# A minibinder against a DUF2442 domain-containing protein

The starting design was an 83-residue minibinder, a five-stranded sheet followed by a helix, set against a DUF2442 domain-containing protein from Eubacteriales. All structures and outcomes described here were computed, not measured in an assay.

Target sequence: MYIIDDVAYAEDSRPALRVCGVRPLPNHRLWVRFNDGNAKEVDFTPILNDPAFIPLQDEKVFSRAYLDFNTVVWDDGKIDISPDWLYKNGVTVDSVMPA

Starting binder sequence: SLASRGTFTVTVDGKTYEYEYRIFSDGDTYYALARAKGEPPQRRLLVLFDAPNGTANVKLDKDEPDKKELAKKLIEKVKEVLQ

The predicted pose of the binder on its target:
């Protein structure tokens, strides 16, 4: 750990968690694949009323999820969600991408 | 939400490297990323910054010539967002 300009830095040699694949599913769900080989389905219904995510209530907006710097984003980057949140809140599923 | 994006440079042993960066905000936590321009995505720096506590967790997918300077410059970009 080191300190620069009143910020404490801790180094973590583990690979950074990255989303390597994303596919929108019906009913405000995403299938996501991570760089550790795991895949998860994530239900967004619990957070759709949070101010940051209200535009995702529109399925057309939700279905246009894409990756920017291995981060899931919508709406030209105005809406994002971290790989860590997806990993924590998703349910582990078969690593085969849904048809 | 995407709070900032752009580029910055780091000079190591007389050689200048240009990095692309993104700053994503999730309340009081910042998810800051940088990668060298033209590099594959797996060669990037990630910093998770907890603004209330002033702490940064620095992760690298691969070794960088000067990861402390990279992390510092990336956090400088986060601080610009906080201003």
């Amino acid at each position: 750990m080191y300190i620069i300009d009143d910020v404490a830095y801790a180094e973590d040699s583990r690979p950074a968690l990255r989303v390597c694949g994303v596919r929108p599913l019906p009913n405000h769900r995403l299938w996501v694949r991570f760089n550790d080989g795991n895949a998860k389905e994530v239900d967004f219904t619990p957070i759709l009323n949070d101010p940051a995510f209200i535009p995702l209530q529109d399925e057309k907006v939700f279905s246009r999820a894409y990756l920017d710097f291995n981060t899931v984003v919508w709406d030209d980057g105005k809406i994002d969600i971290s790989p860590d949140w997806l990993y924590k809140n998703g349910v582990t599923v078969d690593s085969v991408m849904p048809a | 939400s995407l709070a900032s994006r752009g580029t910055f440079t780091v000079t190591v042993d007389g050689k200048t490297y240009e990095y692309e960066y993104r700053i994503f905000s999730d309340g009081d936590t910042y998810y800051a990323l940088a990668r060298a321009k033209g590099e594959p995505p797996q060669r990037r720096l990630l910093v998770l910054f907890d603004a209330p506590n002033g702490t940064a967790n620095v992760k690298l997918d691969k070794d960088e010539p000067d990861k402390k300077e990279l992390a510092k410059k990336l956090i400088e970009k986060v601080k610009e967002v906080l201003q």

The binder's fifth strand ran alongside the target's N-terminal segment, with Gly54, Ala56 and Val58 making backbone hydrogen bonds to target Ala8, Ala10 and Asp12. The binder's helix covered target Tyr2, Ile4 and Tyr9. At a second patch, binder Arg22, Leu33 and Arg35 gathered around target Phe69, while binder Phe24 lay across target Thr71, Val73 and Asp80.

In each round, edits were made to the best binder so far, called the parent, and the variant was compared with it.

## The fifth strand and the Phe69 patch

In round 1, Leu60Val was predicted to improve binding, and the variant became the parent. Leu60, in the loop after the fifth strand, had only grazed target Asp12 and Arg14, and valine made no persistent contact at all. The contacts do not explain the gain, although a shorter side chain may have let the loop settle more easily.

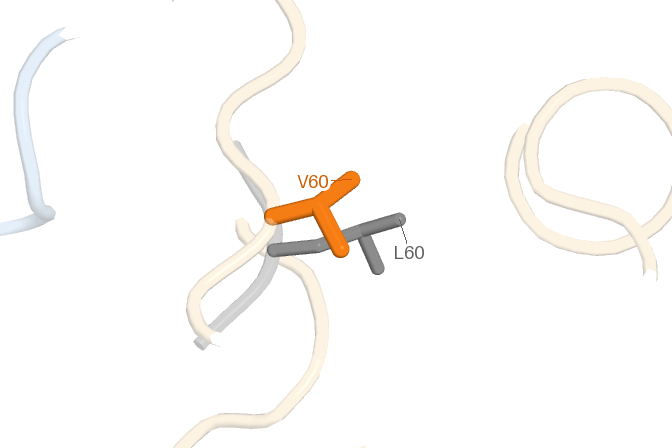
Leu60Val, with the old side chain in gray and the new in orange; target residues, blue in the close-ups, are too distant to appear here. Throughout, dashed lines are the polar contacts of just the one model drawn; only those that persist from model to model count as bonds in the text.

Round 2 tested Arg22Gln, which was computed to be strongly unfavorable and was discarded. From the second strand, Arg22 had rested against target Asp68 and Phe69 and formed a salt bridge with the aspartate. The variant could not be placed reliably on the target. Glutamine is shorter and neutral, so it probably could not replace a side chain that both reached a carboxylate and covered an aromatic ring.

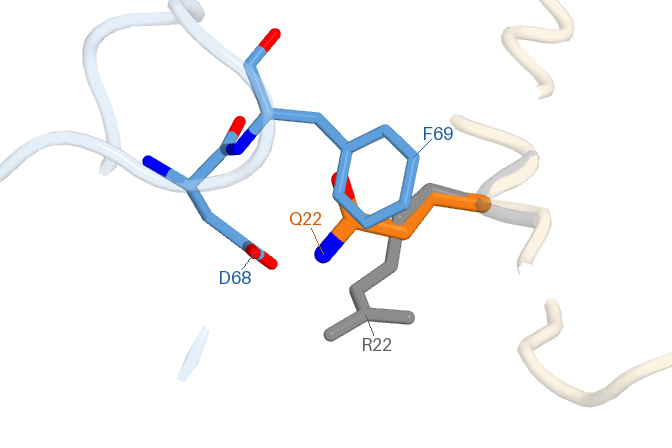
Arg22Gln beside target Asp68 and Phe69, with the variant laid onto the parent's pose.

Ala56Leu, in round 3, was predicted to impair binding severely, and the parent was kept. Ala56 sat in the middle of the paired strand, hydrogen bonded through its backbone to target Ala8 and Ala10 and packed against Tyr9. With leucine, no dependable binding mode emerged. A methyl group may be all that fits where the two backbones approach so closely.

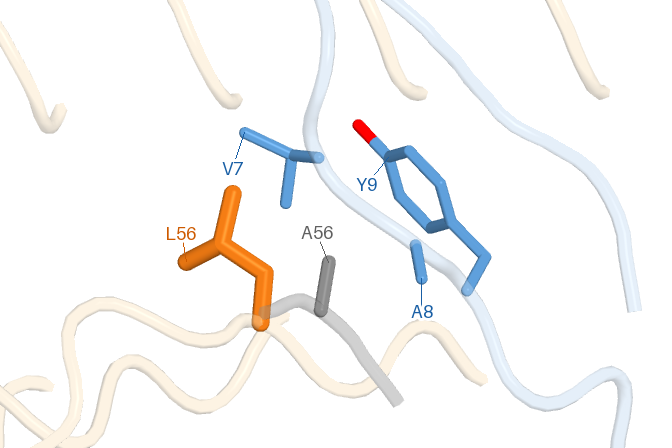
Ala56Leu beside target Val7, Ala8 and Tyr9.

Round 4 combined Arg22Asp/Thr55Asn/Ala56Ile, a set computed to be highly unfavorable and not retained. The position of the binder became uncertain. Asp22 would put a negative charge near target Asp68, and Ile56 would bring a branched side chain against the paired strands, whereas Thr55 had merely brushed target Ala8. Either of the first two changes could plausibly account for the loss, but their effects were not separated.

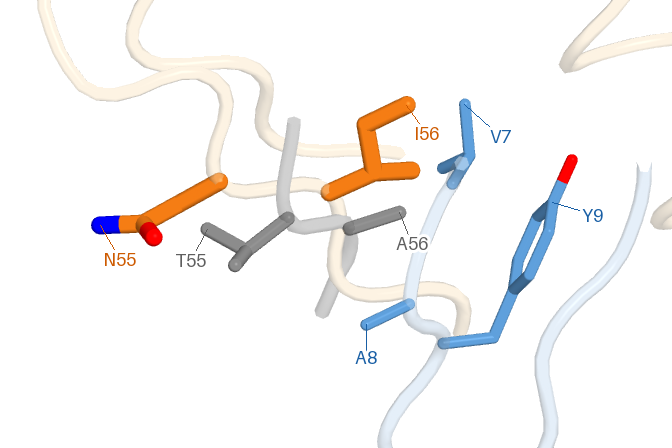
Ala56Ile and Thr55Asn near target Val7, Ala8 and Tyr9, with the variant laid onto the parent's pose.

## The sheet face, the helix and the flanking loops

In round 5, Phe24Arg/Arg35Met/Lys67Tyr was predicted to impair binding and was dropped. Phe24, on the second strand, had covered target Thr71, Val73 and Asp80; Arg35, on the third, had leaned on target Phe69; and Lys67, in the helix, had scarcely reached target Glu11. The variant had no well-defined pose. Replacing a flat ring with a flexible cation over a partly nonpolar surface is a likely cause, though it was not tested alone.

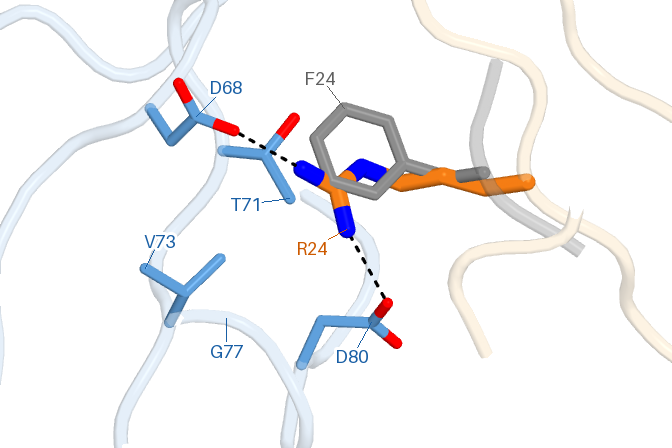
Phe24Arg among target Asp68, Thr71, Val73, Gly77 and Asp80.

Ala71Gly, the sole edit of round 6, was computed to be unfavorable, so the parent stood. The methyl group of Ala71 had projected from the helix onto target Tyr9, and without it the binder could not be docked with confidence. Glycine both removes that packing and tends to destabilize helices, and either effect may have mattered.

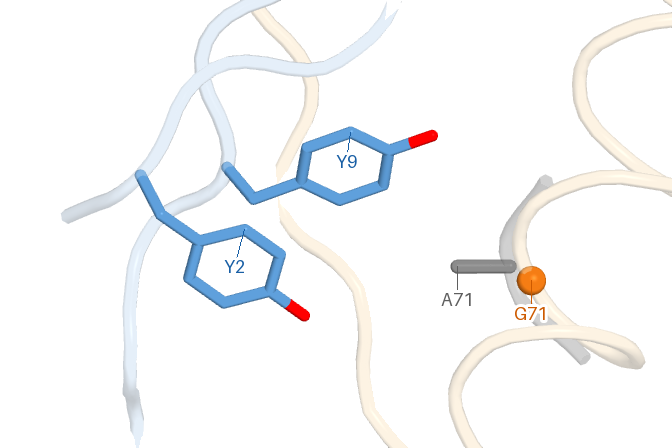
Ala71Gly near target Tyr2 and Tyr9.

Round 7 introduced Arg35Lys/Thr55Ile/Lys59Arg, which left predicted binding essentially unchanged and was not carried forward. Lys35 still lay on target Phe69, and Ile55 was as marginal to target Ala8 as threonine had been. At the end of the fifth strand, Arg59 kept the lysine's salt bridge to target Asp12 and added one to Asp84, but it also pressed against the like-charged Arg14. Binder Leu46 lost contact with target Ala16, so gains and losses may have cancelled.

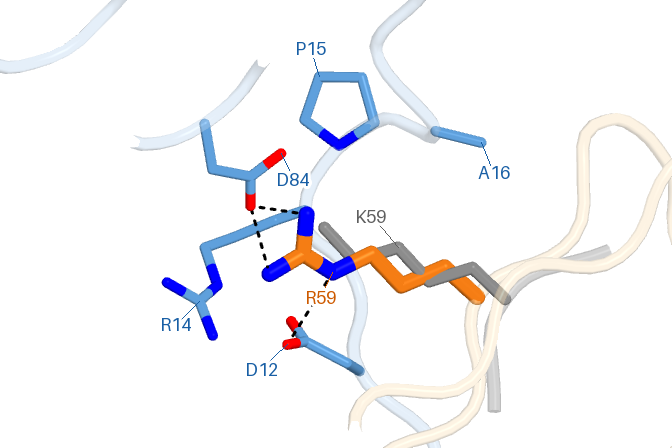
Lys59Arg among target Asp12, Arg14, Pro15, Ala16 and Asp84.

For round 8, Gly54Ala/Asp61Leu was predicted to impair binding and was set aside. Gly54 had begun the strand pairing with a backbone hydrogen bond to target Ala8, and Asp61, in the loop beyond the strand, had formed a salt bridge with target Arg18. No reliable complex was obtained. Alanine restricts backbone angles that glycine allows, and leucine cannot pair with a charge, so both edits offer possible explanations.

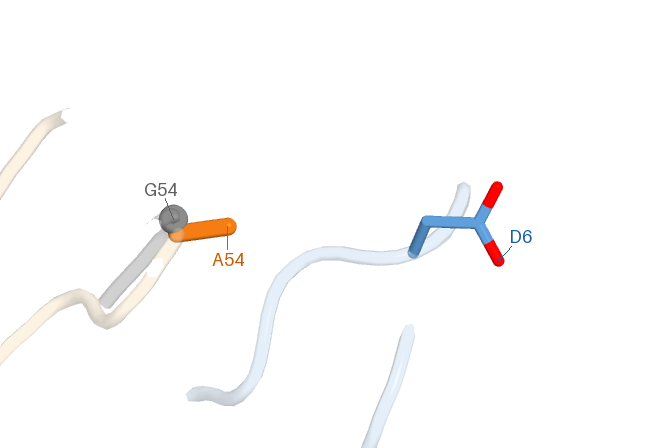
Gly54Ala near target Asp6.

Ser1Ile/Tyr31Pro, in round 9, was computed to be unfavorable and was rejected. The backbone of the N-terminal Ser1 had hydrogen bonded to target Asp80, and Tyr31, on the third strand, lay against target Ser82 in this parent. The variant's placement was doubtful. Proline lacks the amide hydrogen used in sheet pairing and may have disturbed the binder's own fold, although a contribution from Ile1 cannot be excluded.

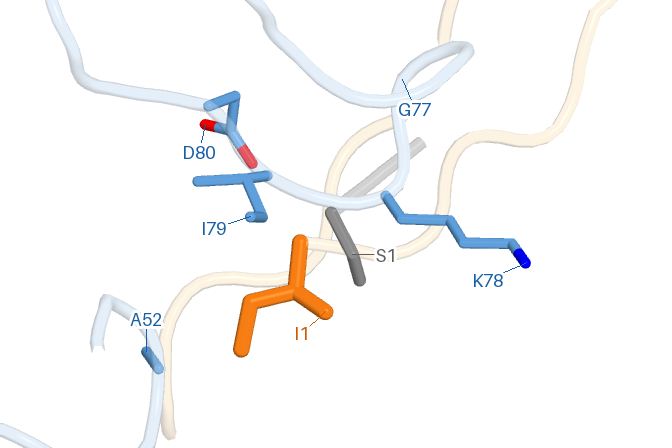
Ser1Ile near target Ala52, Gly77, Lys78, Ile79 and Asp80, with the variant laid onto the parent's pose.

Round 10, Leu33Ile/Pro41Lys/Gln42Lys, was computed to be neutral, and the parent remained. On the third strand, isoleucine packed against target Phe69 as leucine had, and binder Tyr31 picked up a contact with target Thr71. Loop positions 41 and 42 had no lasting contact before or after, which probably explains why the added charges made little difference.

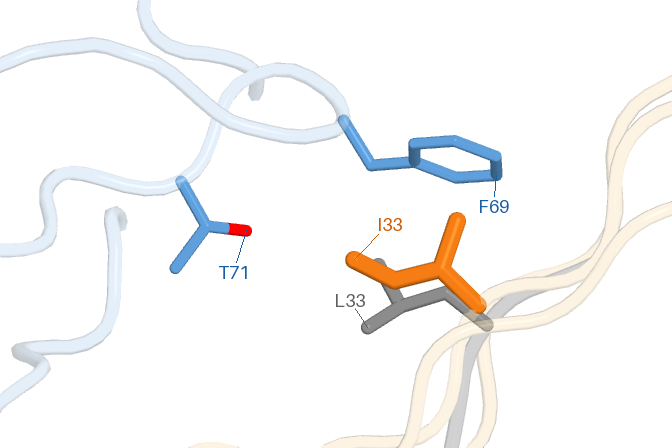
Leu33Ile beside target Phe69 and Thr71.

In round 11, Tyr31Glu/Arg43Asp/Arg44Ile was predicted to improve binding and gave the next parent. Glu31 exchanged the tyrosine's packing on target Ser82 for a salt bridge with Arg18, while binder Asp61 lost its own bridge to that arginine. In the loop, Arg43 had lain against target Arg18 and hydrogen bonded to the Phe69 backbone; Asp43 did neither. Ile44 lightly touched target Asn70, where Arg44 had made no stable contact. Removing positive charge near target Arg18 and supplying a counterion may have helped, but no single edit can be credited.

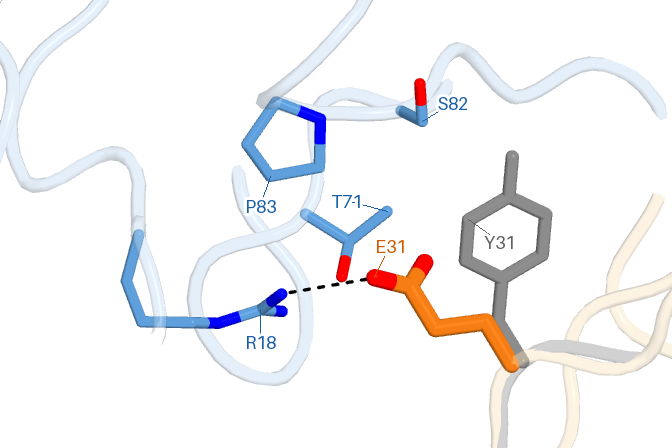
Tyr31Glu among target Arg18, Thr71, Ser82 and Pro83.

## The paired strands and the second strand

Round 12 tried Ala56Pro, which was computed to be unfavorable and was not kept. Proline retained a backbone bond to target Ala8 but lost the one to Ala10, and it packed on Val7 instead of Tyr9. Binder Val58 gained a bond to target Ala8 and lost that to Asp12, while binder Gly54 and Phe49 lost their contacts. The strands appear to have slipped out of register, plausibly because proline cannot donate a backbone hydrogen bond.

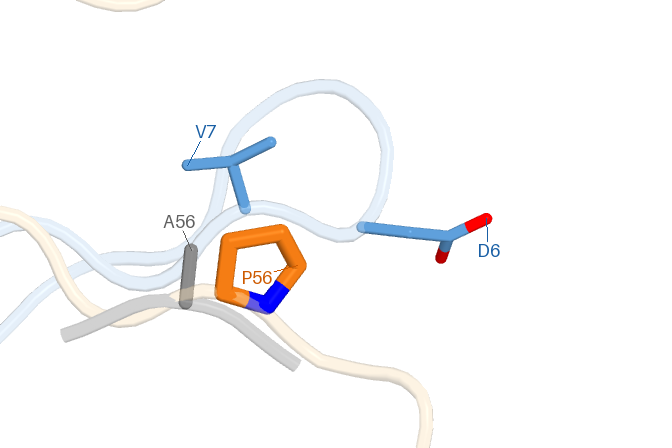
Ala56Pro near target Asp6 and Val7, with the parent laid onto the variant's pose.

Ala56Leu, applied to the newer parent in round 13, was predicted to impair binding and was discarded. This time the complex could be inspected. Leu56 kept target Tyr9 and the backbone bond to Ala10, but neither it nor binder Gly54 still bonded to Ala8, and binder Phe49 left target Val7. Binder Lys59 traded its salt bridge with target Asp12 for backbone contacts. The extra bulk seems to have pried open one end of the pairing.

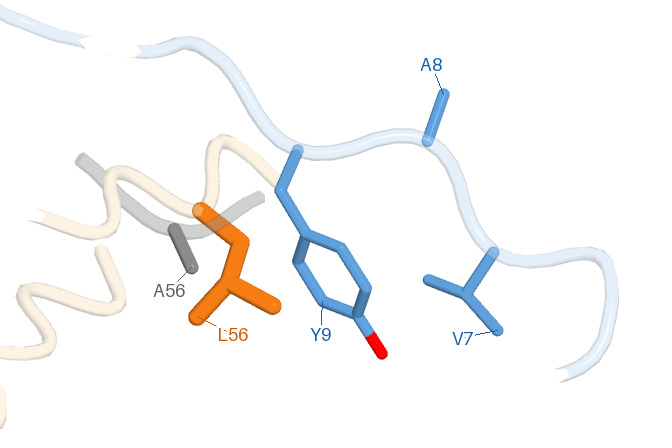
Ala56Leu next to target Val7, Ala8 and Tyr9.

In round 14, Arg22Leu was computed to be strongly unfavorable, leaving the parent in place. No trustworthy pose was found. Leucine could in principle pack on target Phe69 but offers nothing to Asp68. Together with the glutamine result, this suggested that the site needed arginine's charge and reach, and that neither polarity nor nonpolar bulk was enough.

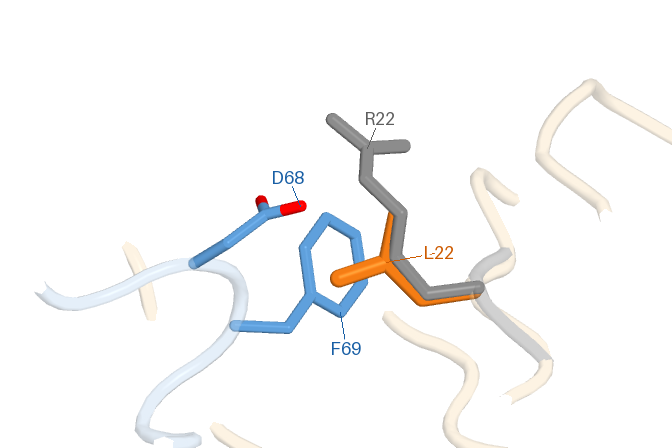
Arg22Leu beside target Asp68 and Phe69, with the variant laid onto the parent's pose.

Glu20Gln/Phe49Tyr, in round 15, made no appreciable difference to predicted binding and was not adopted. Position 20, on the second strand, only skimmed target Phe69 with either side chain. On the fourth strand, tyrosine packed against target Val7 as phenylalanine had, suggesting that the ring made the contact and the hydroxyl added little.

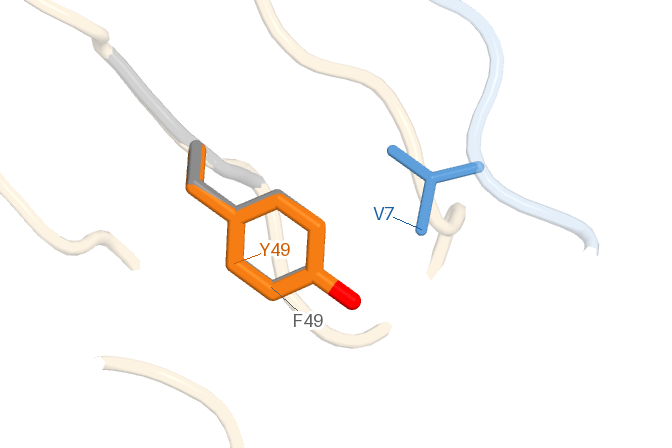
Phe49Tyr beside target Val7.

## The N-terminus and the target's charged loops

Round 16 paired Leu2Ser/Asn57Leu, which was predicted to improve binding and was carried forward. On the fifth strand, Leu57 packed against target Ala10 and Asp12, which asparagine had hardly touched. Ser2 gave up the leucine's packing and backbone bond with target Gly77, and binder Ser1 released target Asp80, while binder Leu33 regained contact with target Phe69. Better nonpolar cover beside the paired strands may have outweighed the N-terminal losses, though the edits were not tested separately.

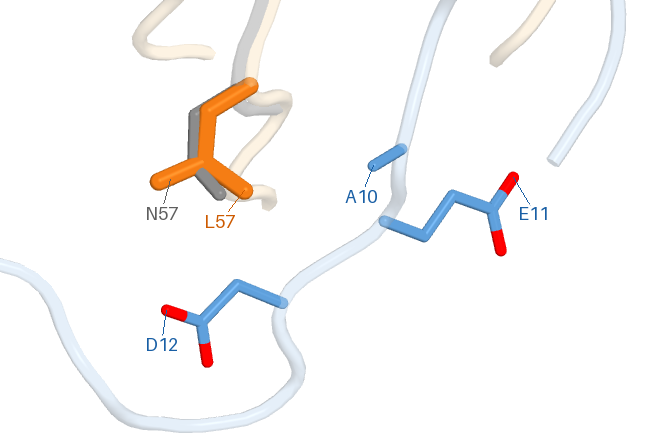
Asn57Leu beside target Ala10, Glu11 and Asp12.

Glu31Lys, in round 17, was computed to be favorable, and this variant became the parent. Glutamate had paired with target Arg18; lysine instead formed a salt bridge with Asp84 and a hydrogen bond to the Leu17 backbone. Position 31 thus lay within reach of both charges, and lysine's two anchors probably served better. Elsewhere, binder Arg5 engaged target Lys78, Leu33 reached target Asn70, and Arg22 lost its bridge to target Asp68, showing that this particular pairing was dispensable.

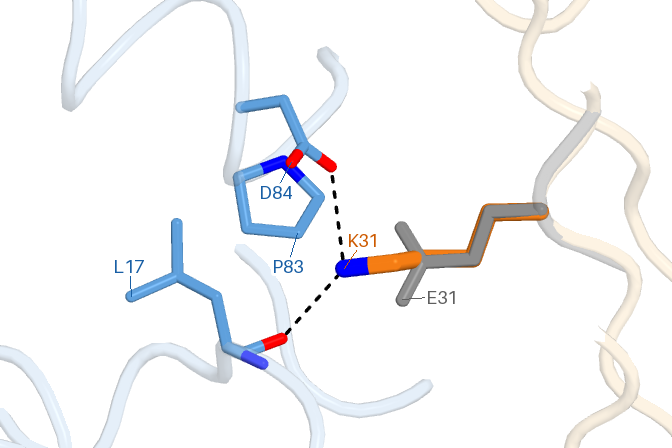
Glu31Lys near target Leu17, Pro83 and Asp84, with the parent laid onto the variant's pose.

In round 18, Lys59Arg/Lys68His was predicted to impair binding greatly and was rejected. Lys59 had packed on target Asp12 and Ala16, with a salt bridge to Asp12 and a hydrogen bond to the Arg14 backbone. Arg59 made only glancing contacts with this loop, whereas His68, in the helix, preserved the packing on target Tyr2. The contacts point toward position 59, but arginine had been tolerated there in round 7, so its effect may depend on context, and the histidine may share responsibility.

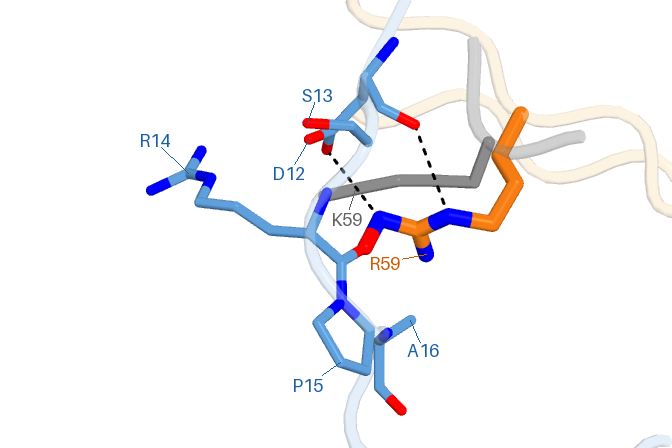
Lys59Arg among target Asp12, Ser13, Arg14, Pro15 and Ala16.

## What the target asks of a binder

The best design was the one from round 17, carrying Leu2Ser/Tyr31Lys/Arg43Asp/Arg44Ile/Asn57Leu/Leu60Val. It was predicted to bind far better than the starting design, and its interface was modelled with confidence.

Final binder sequence: SSASRGTFTVTVDGKTYEYEYRIFSDGDTYKALARAKGEPPQDILLVLFDAPNGTALVKVDKDEPDKKELAKKLIEKVKEVLQ

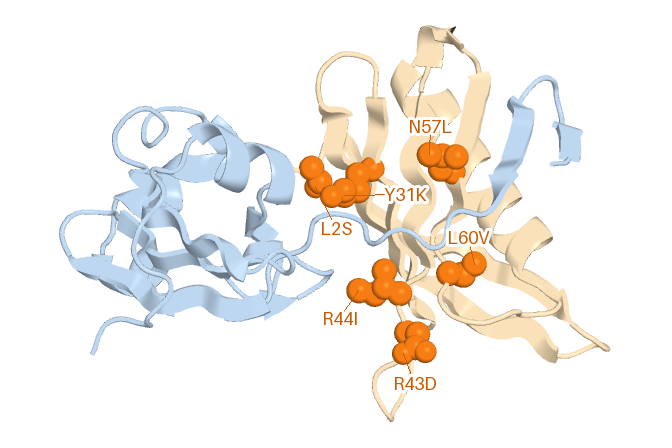
The whole final complex, with the target in pale blue, the binder in pale orange and side chains that differ from the start as orange spheres.

The predictions favor an intact backbone pairing between binder positions 54, 56 and 58 and target Ala8, Ala10 and Asp12. They favor alanine at 56 and 71, both against target Tyr9, and an aromatic ring at 49 against target Val7. Glycine at 54 and lysine at 59 are the cautious choices, although neither was changed alone. Leucine at 57 arrived with a gain, but its packing was not prominent in the final complex.

At the second patch, the predictions favor arginine at 22, which in the final complex lay on target Phe69 and bridged to Asp80, while binder Arg35 paired with target Asp68. They also support an aliphatic residue at 33 against target Phe69, retaining phenylalanine at 24 over target Thr71, and lysine at 31 reaching target Asp84. The changes to avoid are bulk or proline at 56, glycine at 71, a shorter uncharged side chain at 22 and, less certainly, proline at 31.